Engineer: The target is a bacterial DUF3850 domain-containing protein, with this sequence: MRQHHDLKSIPDHFQPSTEGRKTFEIRKDDRNFQVGDTVTLHEYCYDYYTGRQVSGRISYIDRFAQQEGYVVFALEWIGMWIVQ

The starting antibody Fv, numbered sequentially along each chain, is: VH: EVQLVESGAEVKKPGASVKVSCKASGYITSDNVIHWVRQAPGQRLEWMGWIDDEDGKTKYSQKFQDRVTITRDTSASTAYMELSSLRSEDTAIYYCARYVFGVKKIGGRRIPEQVVYWGQGTLVTVSS VL: QSALTQPASVSGSPGQSITISCTGTSSDGVKFYAVSWFQQHPGKAPKLMLYDDSKRASGVSSRFSGSKSGNTASLTISGLQAEDEADYYCSSSDNNYYYVFGGGTKLTVL

The predicted pose of the binder on its target:
């Protein structure tokens, strides 16, 4: 079953994603990420959200050369929004 | 519901170190930031630092940066604060606070929501 | 450099409204910070009341409201009740992600 994940992203990581330069995430796999899942990144500044969001679909997952429990997954970006 | 349980009260001599633990009960993701805050008797809240549970990055208050170390074990849902070179003025209640990410789905929008869980506080007494 | 200034105390009678101010100073013109408010009863851990200037935390009475204008945030408590007697702290972060609490305000319900 396809799942959706809402993740926080600090500004330094979020900005390149909005620009299409960053198309991957390195995360603790505490949610069982799967290819075909959808992801929304929420820009977060350690104590608040800016309201900027970017969404994509996981197209590939790899654990090679990662610390235990971490994955890297690739994202195909769908779009960006601002919410209040 | 998530509860934060801190380690028990401690009595220390000047010059020693203390390490306070903060364990979350219930499931949480690594998408949170743990703050450490202390309060001397009758005094204001005083921020000591935070750690991002996801990647282990820290920020320390300039007042404490030479003596505080904040760490976490994400697999154990536990954060730690260690304060070294203790002085009598370090006598305080030490709190952990987890700033946890939440989202409400309203129509087609995903609205972020801030949740903060607090530990019960750990009294550290520094006396000769 | 950020500092948050609160009055040391405020008081009100049951049923009235009171407002607690929290004034920040930014020396470098950085982006505006989201202000949170915490309530603390004696001997207990703080509790989040408001975040993002005006959003109520889950389970918080609509008697609690917040606003921000310029560099001053305000917490307003309407329909004041005896259990509202507590210390109230505002908090925010600066442009370097250092966090800060205001000095706290003791609310007395007379």
């Amino acid at each position: 079953m396809r799942q959706h994940h809402d993740l926080k992203s600090i500004p330094d990581h979020f900005q390149p994603s909005t620009e299409g330069r960053k198309t991957f995430e390195i995360r603790k796999d505490d949610r069982n990420f799967q290819v075909g899942d959808t992801v929304t990144l929420h820009e977060y500044c350690y104590d608040y959200y800016t309201g900027r969001q970017v969404s994509g679909r996981i197209s590939y997952i790899d654990r090679f050369a990662q610390q235990e429990g971490y994955v890297v997954f690739a994202l195909e970006w769908i779009g960006m929004w601002i919410v209040q | 519901e998530v509860q934060l349980v801190e380690s028990g009260a401690e009595v220390k001599k000047p010059g020693a170190s203390v390490k306070v633990s903060c364990k979350a009960s219930g499931y949480i993701t690594s998408d949170n930031v743990i703050h450490w805050v202390r309060q001397a008797p009758g005094q204001r809240l005083e921020w000591m630092g935070w750690i991002d549970d996801e990647d282990g990055k820290t920020k320390y208050s300039q007042k404490f940066q030479d003596r505080v170390t904040i760490t976490r074990d994400t697999s154990a849902s536990t954060a730690y604060m260690e304060l070294s070179s203790l002085r009598s003025e370090d006598t305080a209640i030490y709190y952990c606070a987890r700033y946890v990410f939440g989202v409400k789905k309203i129509g087609g929008r995903r609205i972020p929501e801030q949740v903060v869980y607090w530990g019960q506080g750990t009294l550290v007494t520094v006396s000769s | 450099q950020s500092a948050l200034t609160q009055p040391a105390s405020v008081s009100g009678s049951p049923g009235q409204s009171i407002t607690i101010s929290c004034t920040g100073t930014s020396s470098d013109g950085v982006k505006f910070y989201a202000v949170s408010w915490f309530q603390q009863h004696p001997g207990k851990a703080p509790k989040l009341m408001l975040y993002d200037d005006s959003k109520r935390a889950s389970g918080v009475s609509s008697r609690f409201s917040g606003s921000k204008s310029g560099n001053t945030a305000s917490l307003t408590i309407s329909g004041l009740q005896a259990e509202d007697e507590a210390d109230y702290y505002c908090s925010s972060s600066d442009n370097n992600y250092y966090y800060v609490f205001g000095g706290g305000t003791k609310l007395t319900v007379l």

Analyst: However plausible they look, the structures and binding effects here are computed, not measured.

Engineer: What does the first trial, heavy Val33→Ile/Glu54→Tyr, do?

Analyst: It is predicted to be tolerated, with no real change, so the starting design remains the template. In CDR-H1, Ile33 extends valine's packing from target Tyr46 to Tyr44. In CDR-H2, Tyr54 trades a backbone hydrogen bond with target Tyr70 for a bond to Ile26's backbone and contact with Arg27. Heavy Asp52 loses its salt bridge to target Lys8, so gains and losses may cancel.

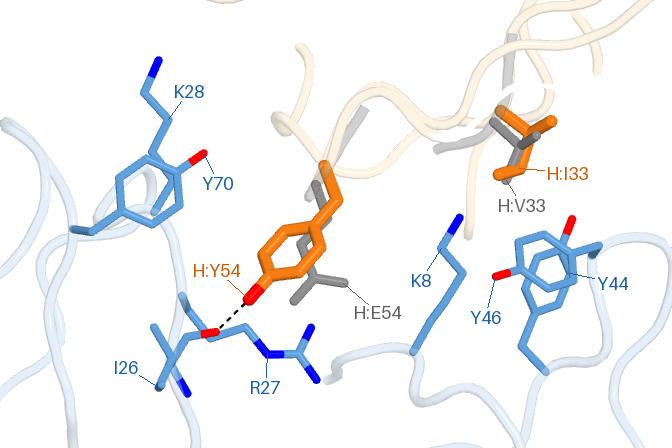
Heavy Val33→Ile/Glu54→Tyr near target Ile26, Arg27, Tyr44 and Tyr46, with old side chains gray, new ones orange and target residues blue. Each close-up shows one of several predicted models, with close polar atoms joined by dashes; the text follows the consensus of the predictions, so the two can differ.

Engineer: And heavy Asp52→Trp/Ile111→Thr with light Ala34→Arg?

Analyst: That outperforms the template in silico and replaces it. Trp52 gives up the salt bridge but spreads its broad ring across target Lys8, Ile10, Tyr44 and Tyr46, a largely nonpolar patch. Light Arg34, in CDR-L1, keeps alanine's contact with target Tyr48 and pairs with Asp47. Heavy Thr111 only grazes target Val83, where isoleucine packed. The first two swaps look the likelier contributors, though neither is isolated.

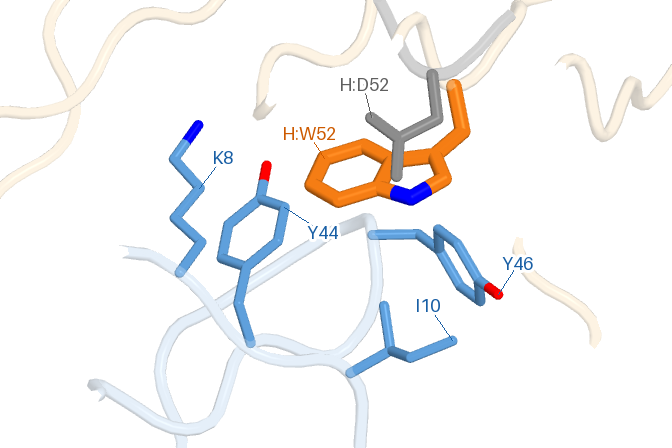
Heavy Asp52→Trp beside target Lys8, Ile10, Tyr44 and Tyr46.

Engineer: How about heavy Lys57→Ile with light Asp52→Val?

Analyst: The pair is predicted to bind more weakly. Heavy Lys57 lay against target Tyr46, which the shorter, branched isoleucine scarcely reaches. Light position 52, in CDR-L2, only brushes target Tyr48 either way. Reduced cover of Tyr46 may be the cost.

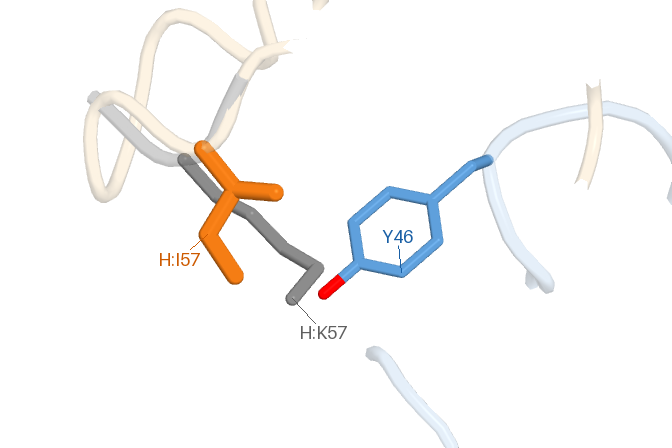
Heavy Lys57→Ile next to target Tyr46.

Engineer: What comes of heavy Glu54→Leu/Lys57→Ser/Arg109→Gly?

Analyst: A large predicted loss. In this template Glu54 forms a salt bridge with target Arg27, which leucine cannot. Ser57 loses touch with target Tyr46, and Gly109, in CDR-H3, drops arginine's hydrogen bond to the backbone of target Ile82. With all these going together, blame is hard to assign.

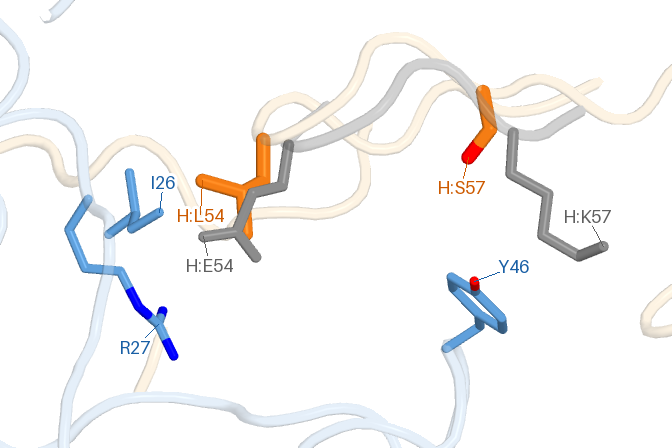
Heavy Glu54→Leu/Lys57→Ser with target Ile26, Arg27 and Tyr46.

Engineer: Where does heavy Trp52→Tyr/Pro112→Leu land?

Analyst: It is strongly disfavored by the calculation. The smaller ring of Tyr52 retains target Ile10 and Tyr46 but lets go of Lys8 and Tyr44. Leu112 meets target His42 and Tyr49 as proline did, yet heavy Arg110 and Gln114 lose hydrogen bonds, hinting that proline's rigidity shapes CDR-H3.

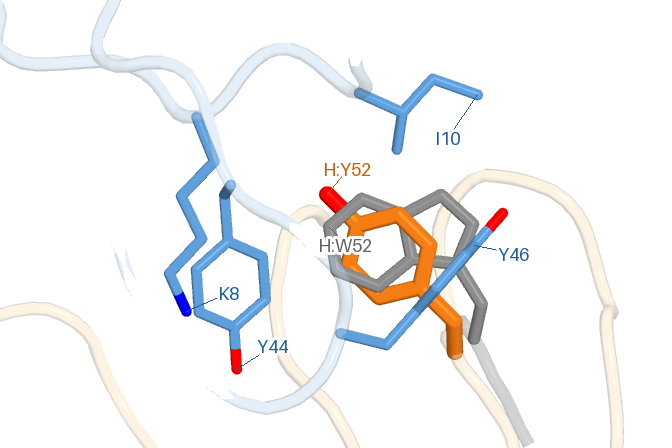
Heavy Trp52→Tyr among target Lys8, Ile10, Tyr44 and Tyr46.

Engineer: What about heavy Val103→Lys/Ile106→Thr with light Tyr33→Gly?

Analyst: This is predicted to bind much more tightly and becomes the template. Heavy Val103 hardly reached target Asp6, whereas the long, positive lysine forms a salt bridge with it, as heavy Arg110 loses its own. Heavy 106 and light 33 have no stable target contact before or after, so the contacts don't fully explain the size of the gain.

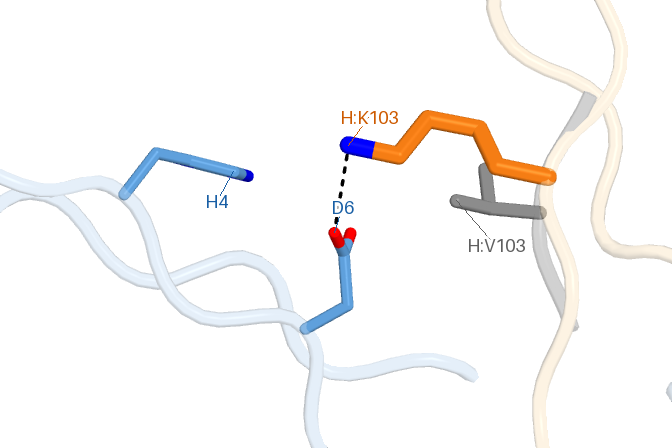
Heavy Val103→Lys near target His4 and Asp6.

Engineer: How does heavy Asp31→Tyr with light Arg34→Thr fare?

Analyst: It underperforms badly in silico, and no reliable binding arrangement emerges. Heavy Asp31 paired with target Arg27 and Arg31 and hydrogen-bonded to Lys8, a basic cluster that suits a small acid. Light Arg34 lay against target Tyr48 and bonded to Tyr49's backbone. Losing either could be responsible.

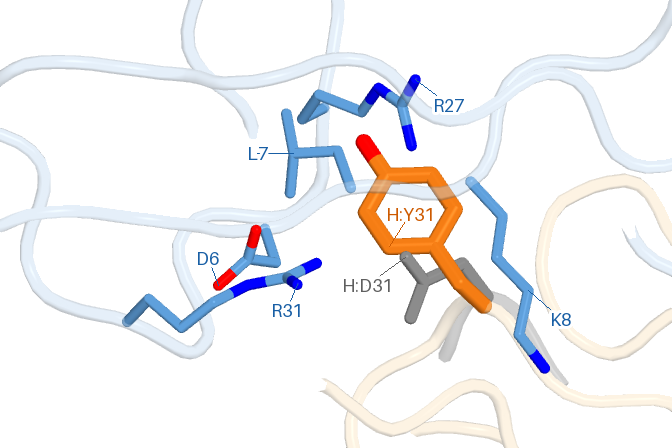
Heavy Asp31→Tyr laid onto the template's pose, near target Lys8, Arg27 and Arg31.

Engineer: And heavy Phe101→Arg/Gln114→Asn with light Ser93→Phe?

Analyst: The predicted loss is large, and the binder shifts position. Phe101, in CDR-H3, rested on target Asp6, His42 and Tyr49, while arginine goes to Lys8, Tyr44, Asp47 and Tyr48. The shorter Asn114 loses glutamine's bond to the backbone of target Asp47. In CDR-L3, Phe93 packs against target Tyr46 and Asp47 but lacks serine's hydrogen-bonding hydroxyl. The new contacts apparently fail to compensate.

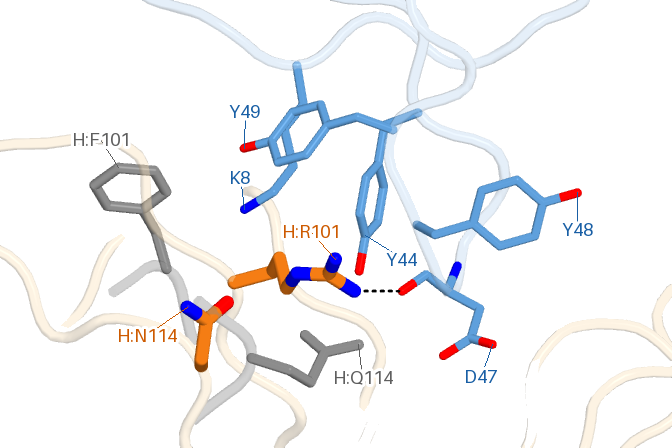
Heavy Phe101→Arg/Gln114→Asn, with the old binder laid onto the new pose, near target Tyr44, Asp47, Tyr48 and Tyr49.

Engineer: What happens with heavy Arg110→His/Pro112→Leu?

Analyst: It is predicted to be very damaging, again with a shifted pose. His110 loses the backbone hydrogen bond arginine made to target Gln53. Leu112 still touches target His42 and Tyr49, but heavy Gln114 releases Asp47's backbone, as in the earlier leucine trial. That repetition suggests a disturbed loop.

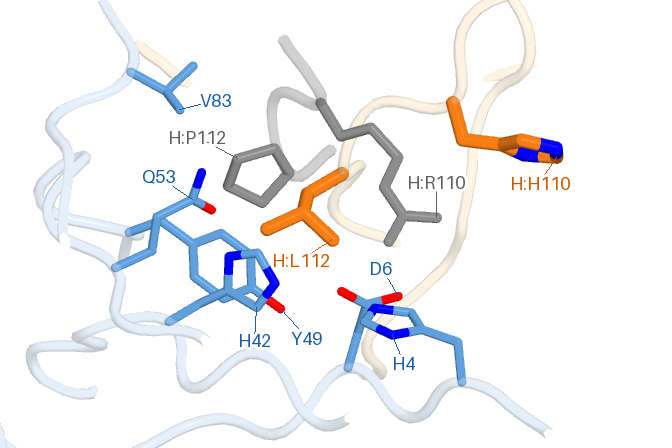
Heavy Arg110→His/Pro112→Leu near target His42, Tyr49 and Gln53.

Engineer: What of heavy Tyr99→Arg with light Ser93→Lys?

Analyst: The calculation heavily disfavors it. Heavy Arg99 preserves the backbone bond to target Lys8 and adds a salt bridge to Asp47. Light Lys93, however, abandons serine's bond to Asp47 for contact with Tyr48, and heavy Lys103 and Gln114 lose their links to target Asp6 and Asp47. The new charge pair seems not to repay that disruption.

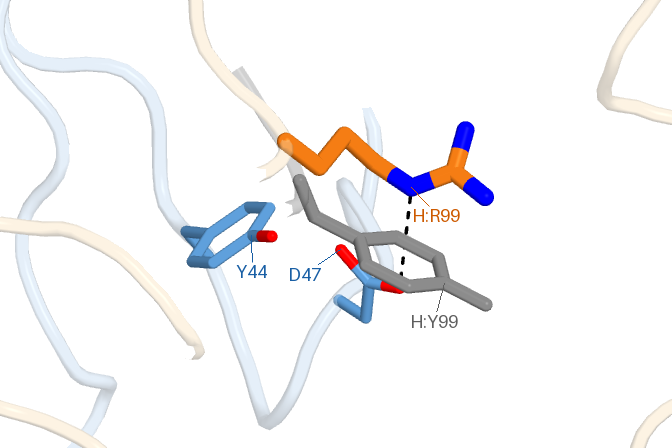
Heavy Tyr99→Arg beside target Tyr44 and Asp47.

Engineer: And heavy Asp31→Phe with light Ser92→Leu/Tyr97→Val?

Analyst: It is predicted to bind far more weakly, with no dependable pose. Heavy 31 again loses the charge that matched target Arg27 and Arg31. In CDR-L3, Ser92 only skimmed target Asp47, while Tyr97 covered Cys45 and Tyr46. Both trials with a ring at heavy 31 lose the pose, which implicates that position without isolating it.

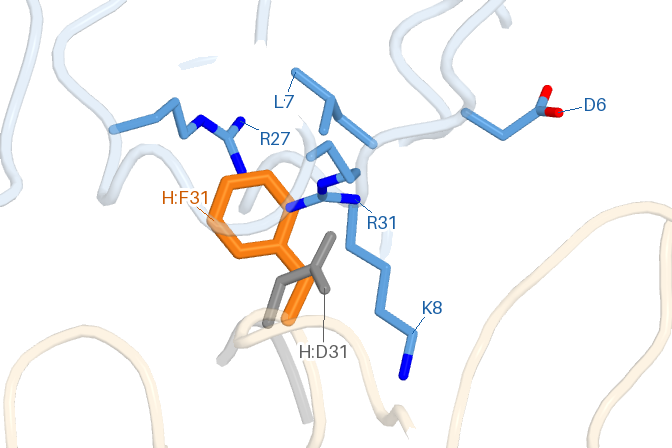
Heavy Asp31→Phe laid onto the template's pose, near target Lys8, Arg27 and Arg31.

Engineer: How does heavy Arg109→Gly with light Tyr99→Lys compare?

Analyst: It is predicted to be advantageous and is the new template. Light Lys99 keeps tyrosine's packing against target Asp47 and adds a salt bridge. Heavy Gly109 gives up contact with target Trp81 and bonds to Gln53 through its backbone, perhaps helped by glycine's flexibility. The same glycine featured in an earlier large loss, so its value may depend on context, or the lysine may carry this gain.

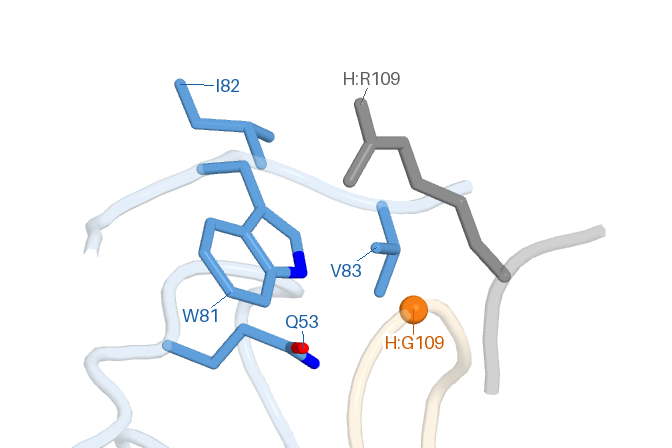
Heavy Arg109→Gly near target Gln53, Trp81, Ile82 and Val83.

Engineer: What does heavy Trp52→Asp/Lys105→Asp with light Phe32→Tyr give?

Analyst: A steep predicted loss. Heavy Asp52 recovers the salt bridge to target Lys8 but forfeits tryptophan's broad packing. Heavy Lys105 lay along target His4 and bonded to its backbone, whereas aspartate sits near target Asp6, where like charges probably repel. Light 32 makes no lasting contact in either form.

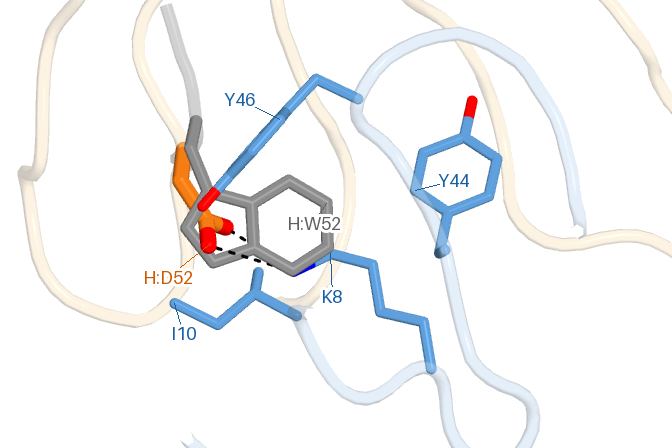
Heavy Trp52→Asp facing target Lys8, Ile10, Tyr44 and Tyr46.

Engineer: And heavy Ser30→Ala/Gly109→Leu with light Lys99→Thr?

Analyst: That underperforms by a wide margin in silico. Heavy Ala30 preserves serine's contact with target Lys28 and its backbone bond to Asp30. Heavy Leu109 loses the bond to target Gln53, and the short, neutral light Thr99 no longer holds Asp47. Those two changes are the likelier causes.

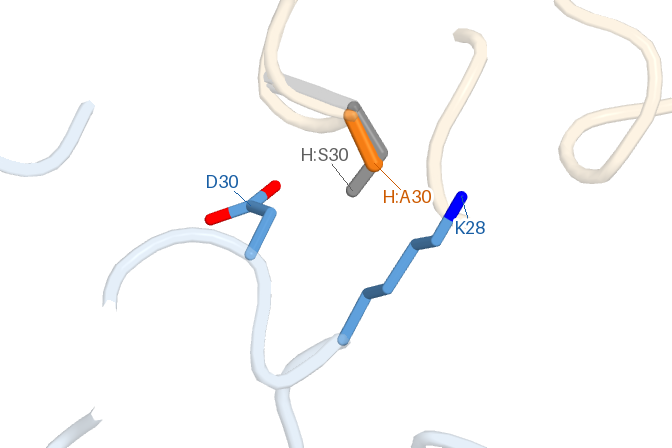
Heavy Ser30→Ala beside target Lys28 and Asp30.

Engineer: How about heavy Asn32→Ser/Trp52→Asp/Lys105→Asp?

Analyst: Predicted binding is much weaker. Heavy 32 only grazes target Lys8, before and after. Asp52 again trades packing for a salt bridge, and Asp105 again approaches target Asp6. A similar outcome with a different third swap points to these aspartates, without separating them.

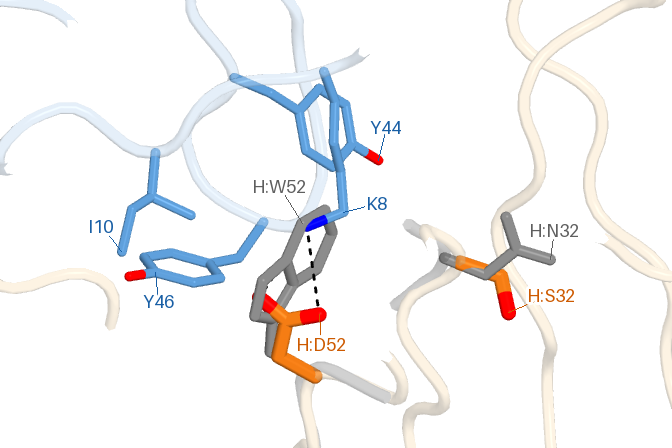
Heavy Asn32→Ser/Trp52→Asp with target Lys8, Ile10, Tyr44 and Tyr46.

Engineer: What about heavy Pro112→Asn with light Tyr97→Phe?

Analyst: It is sharply disfavored by the calculation. Light Phe97 covers target Cys45 and Tyr46 just as tyrosine did. Heavy Asn112 gains hydrogen bonds to target His42 and Gln53, but heavy Lys105 and Thr106 lose those they make in this template to His4 and Asp6. Proline may be holding CDR-H3 in register.

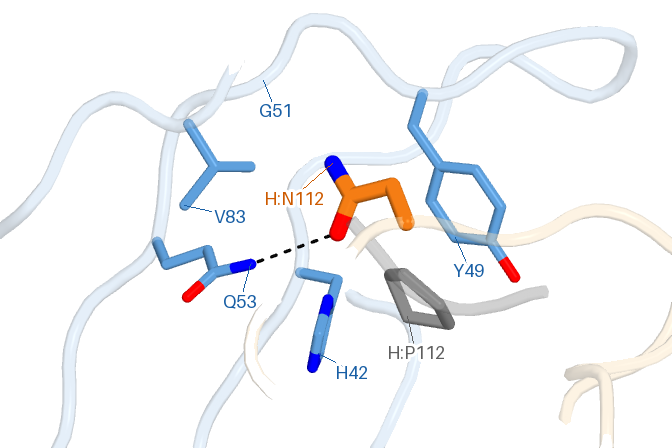
Heavy Pro112→Asn near target His42, Tyr49 and Gln53.

Engineer: And heavy Glu54→Tyr/Pro112→Phe with light Arg34→Tyr?

Analyst: The combination is predicted to be highly damaging. Heavy Tyr54 contacts target Ile26 and Arg27, but both its own position and heavy Asp31 lose salt bridges to Arg27. Heavy Phe112 adds target Val83 to proline's contacts. Light Tyr34 stays on target Tyr48 without arginine's bonds to the Tyr49 and Thr50 backbone. Tyr54 appeared in a tolerated trial, so suspicion leans toward the other swaps.

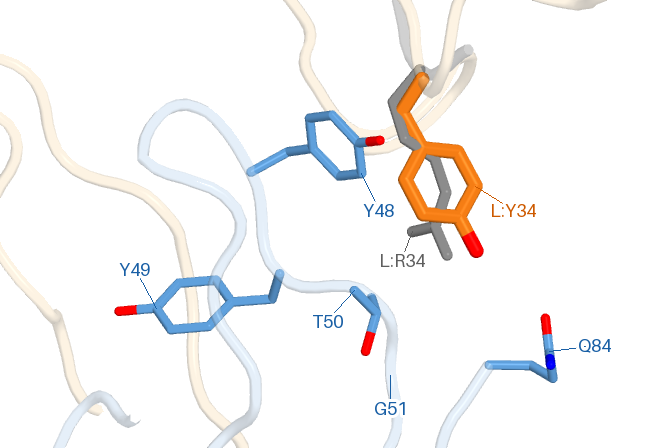
Light Arg34→Tyr near target Tyr48, Tyr49 and Thr50.

Engineer: Which design is best overall?

Analyst: The template carrying heavy Asp52→Trp/Val103→Lys/Ile106→Thr/Arg109→Gly/Ile111→Thr and light Tyr33→Gly/Ala34→Arg/Tyr99→Lys. It far outperforms the start in silico, with a confidently modelled interface: VH: EVQLVESGAEVKKPGASVKVSCKASGYITSDNVIHWVRQAPGQRLEWMGWIWDEDGKTKYSQKFQDRVTITRDTSASTAYMELSSLRSEDTAIYYCARYVFGKKKTGGGRTPEQVVYWGQGTLVTVSS VL: QSALTQPASVSGSPGQSITISCTGTSSDGVKFGRVSWFQQHPGKAPKLMLYDDSKRASGVSSRFSGSKSGNTASLTISGLQAEDEADYYCSSSDNNYYKVFGGGTKLTVL

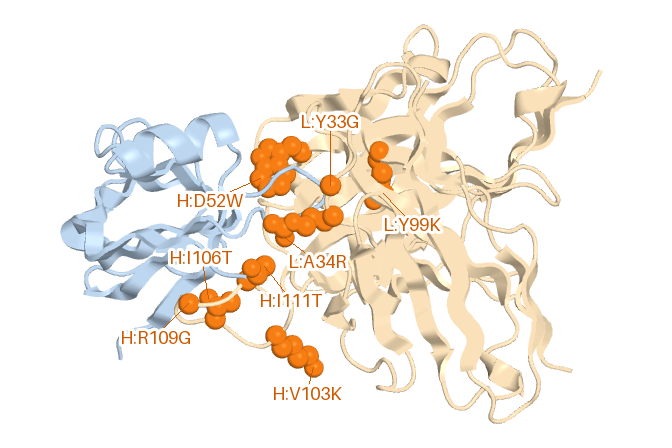
The whole final complex, target pale blue and binder pale orange, with side chains that differ from the start as orange spheres.

Engineer: So what does this target want from a binder?

Analyst: The predictions favor acids at heavy 31, facing target Arg27 and Arg31, and at heavy 54, facing Arg27. They favor tryptophan at heavy 52 over target Lys8, Ile10, Tyr44 and Tyr46, with rings at heavy 101 and light 97. Target Asp47 suits light Ser93's hydroxyl and light Lys99's charge, while light Arg34 reaches the adjacent backbone. In CDR-H3, Pro112, Gly109, Lys105 and Thr106 support contacts with target His4, Asp6, His42, Tyr49 and Gln53. Heavy Lys103 stays too, though its salt bridge does not persist.

The calculations disfavor designs with rings at heavy 31, smaller residues at heavy 52, an acid near target Asp6, or any tested replacement of heavy Pro112. Since swaps always come in groups, these preferences are inferences, but they suggest avoiding new contacts that cost the surrounding hydrogen bonds.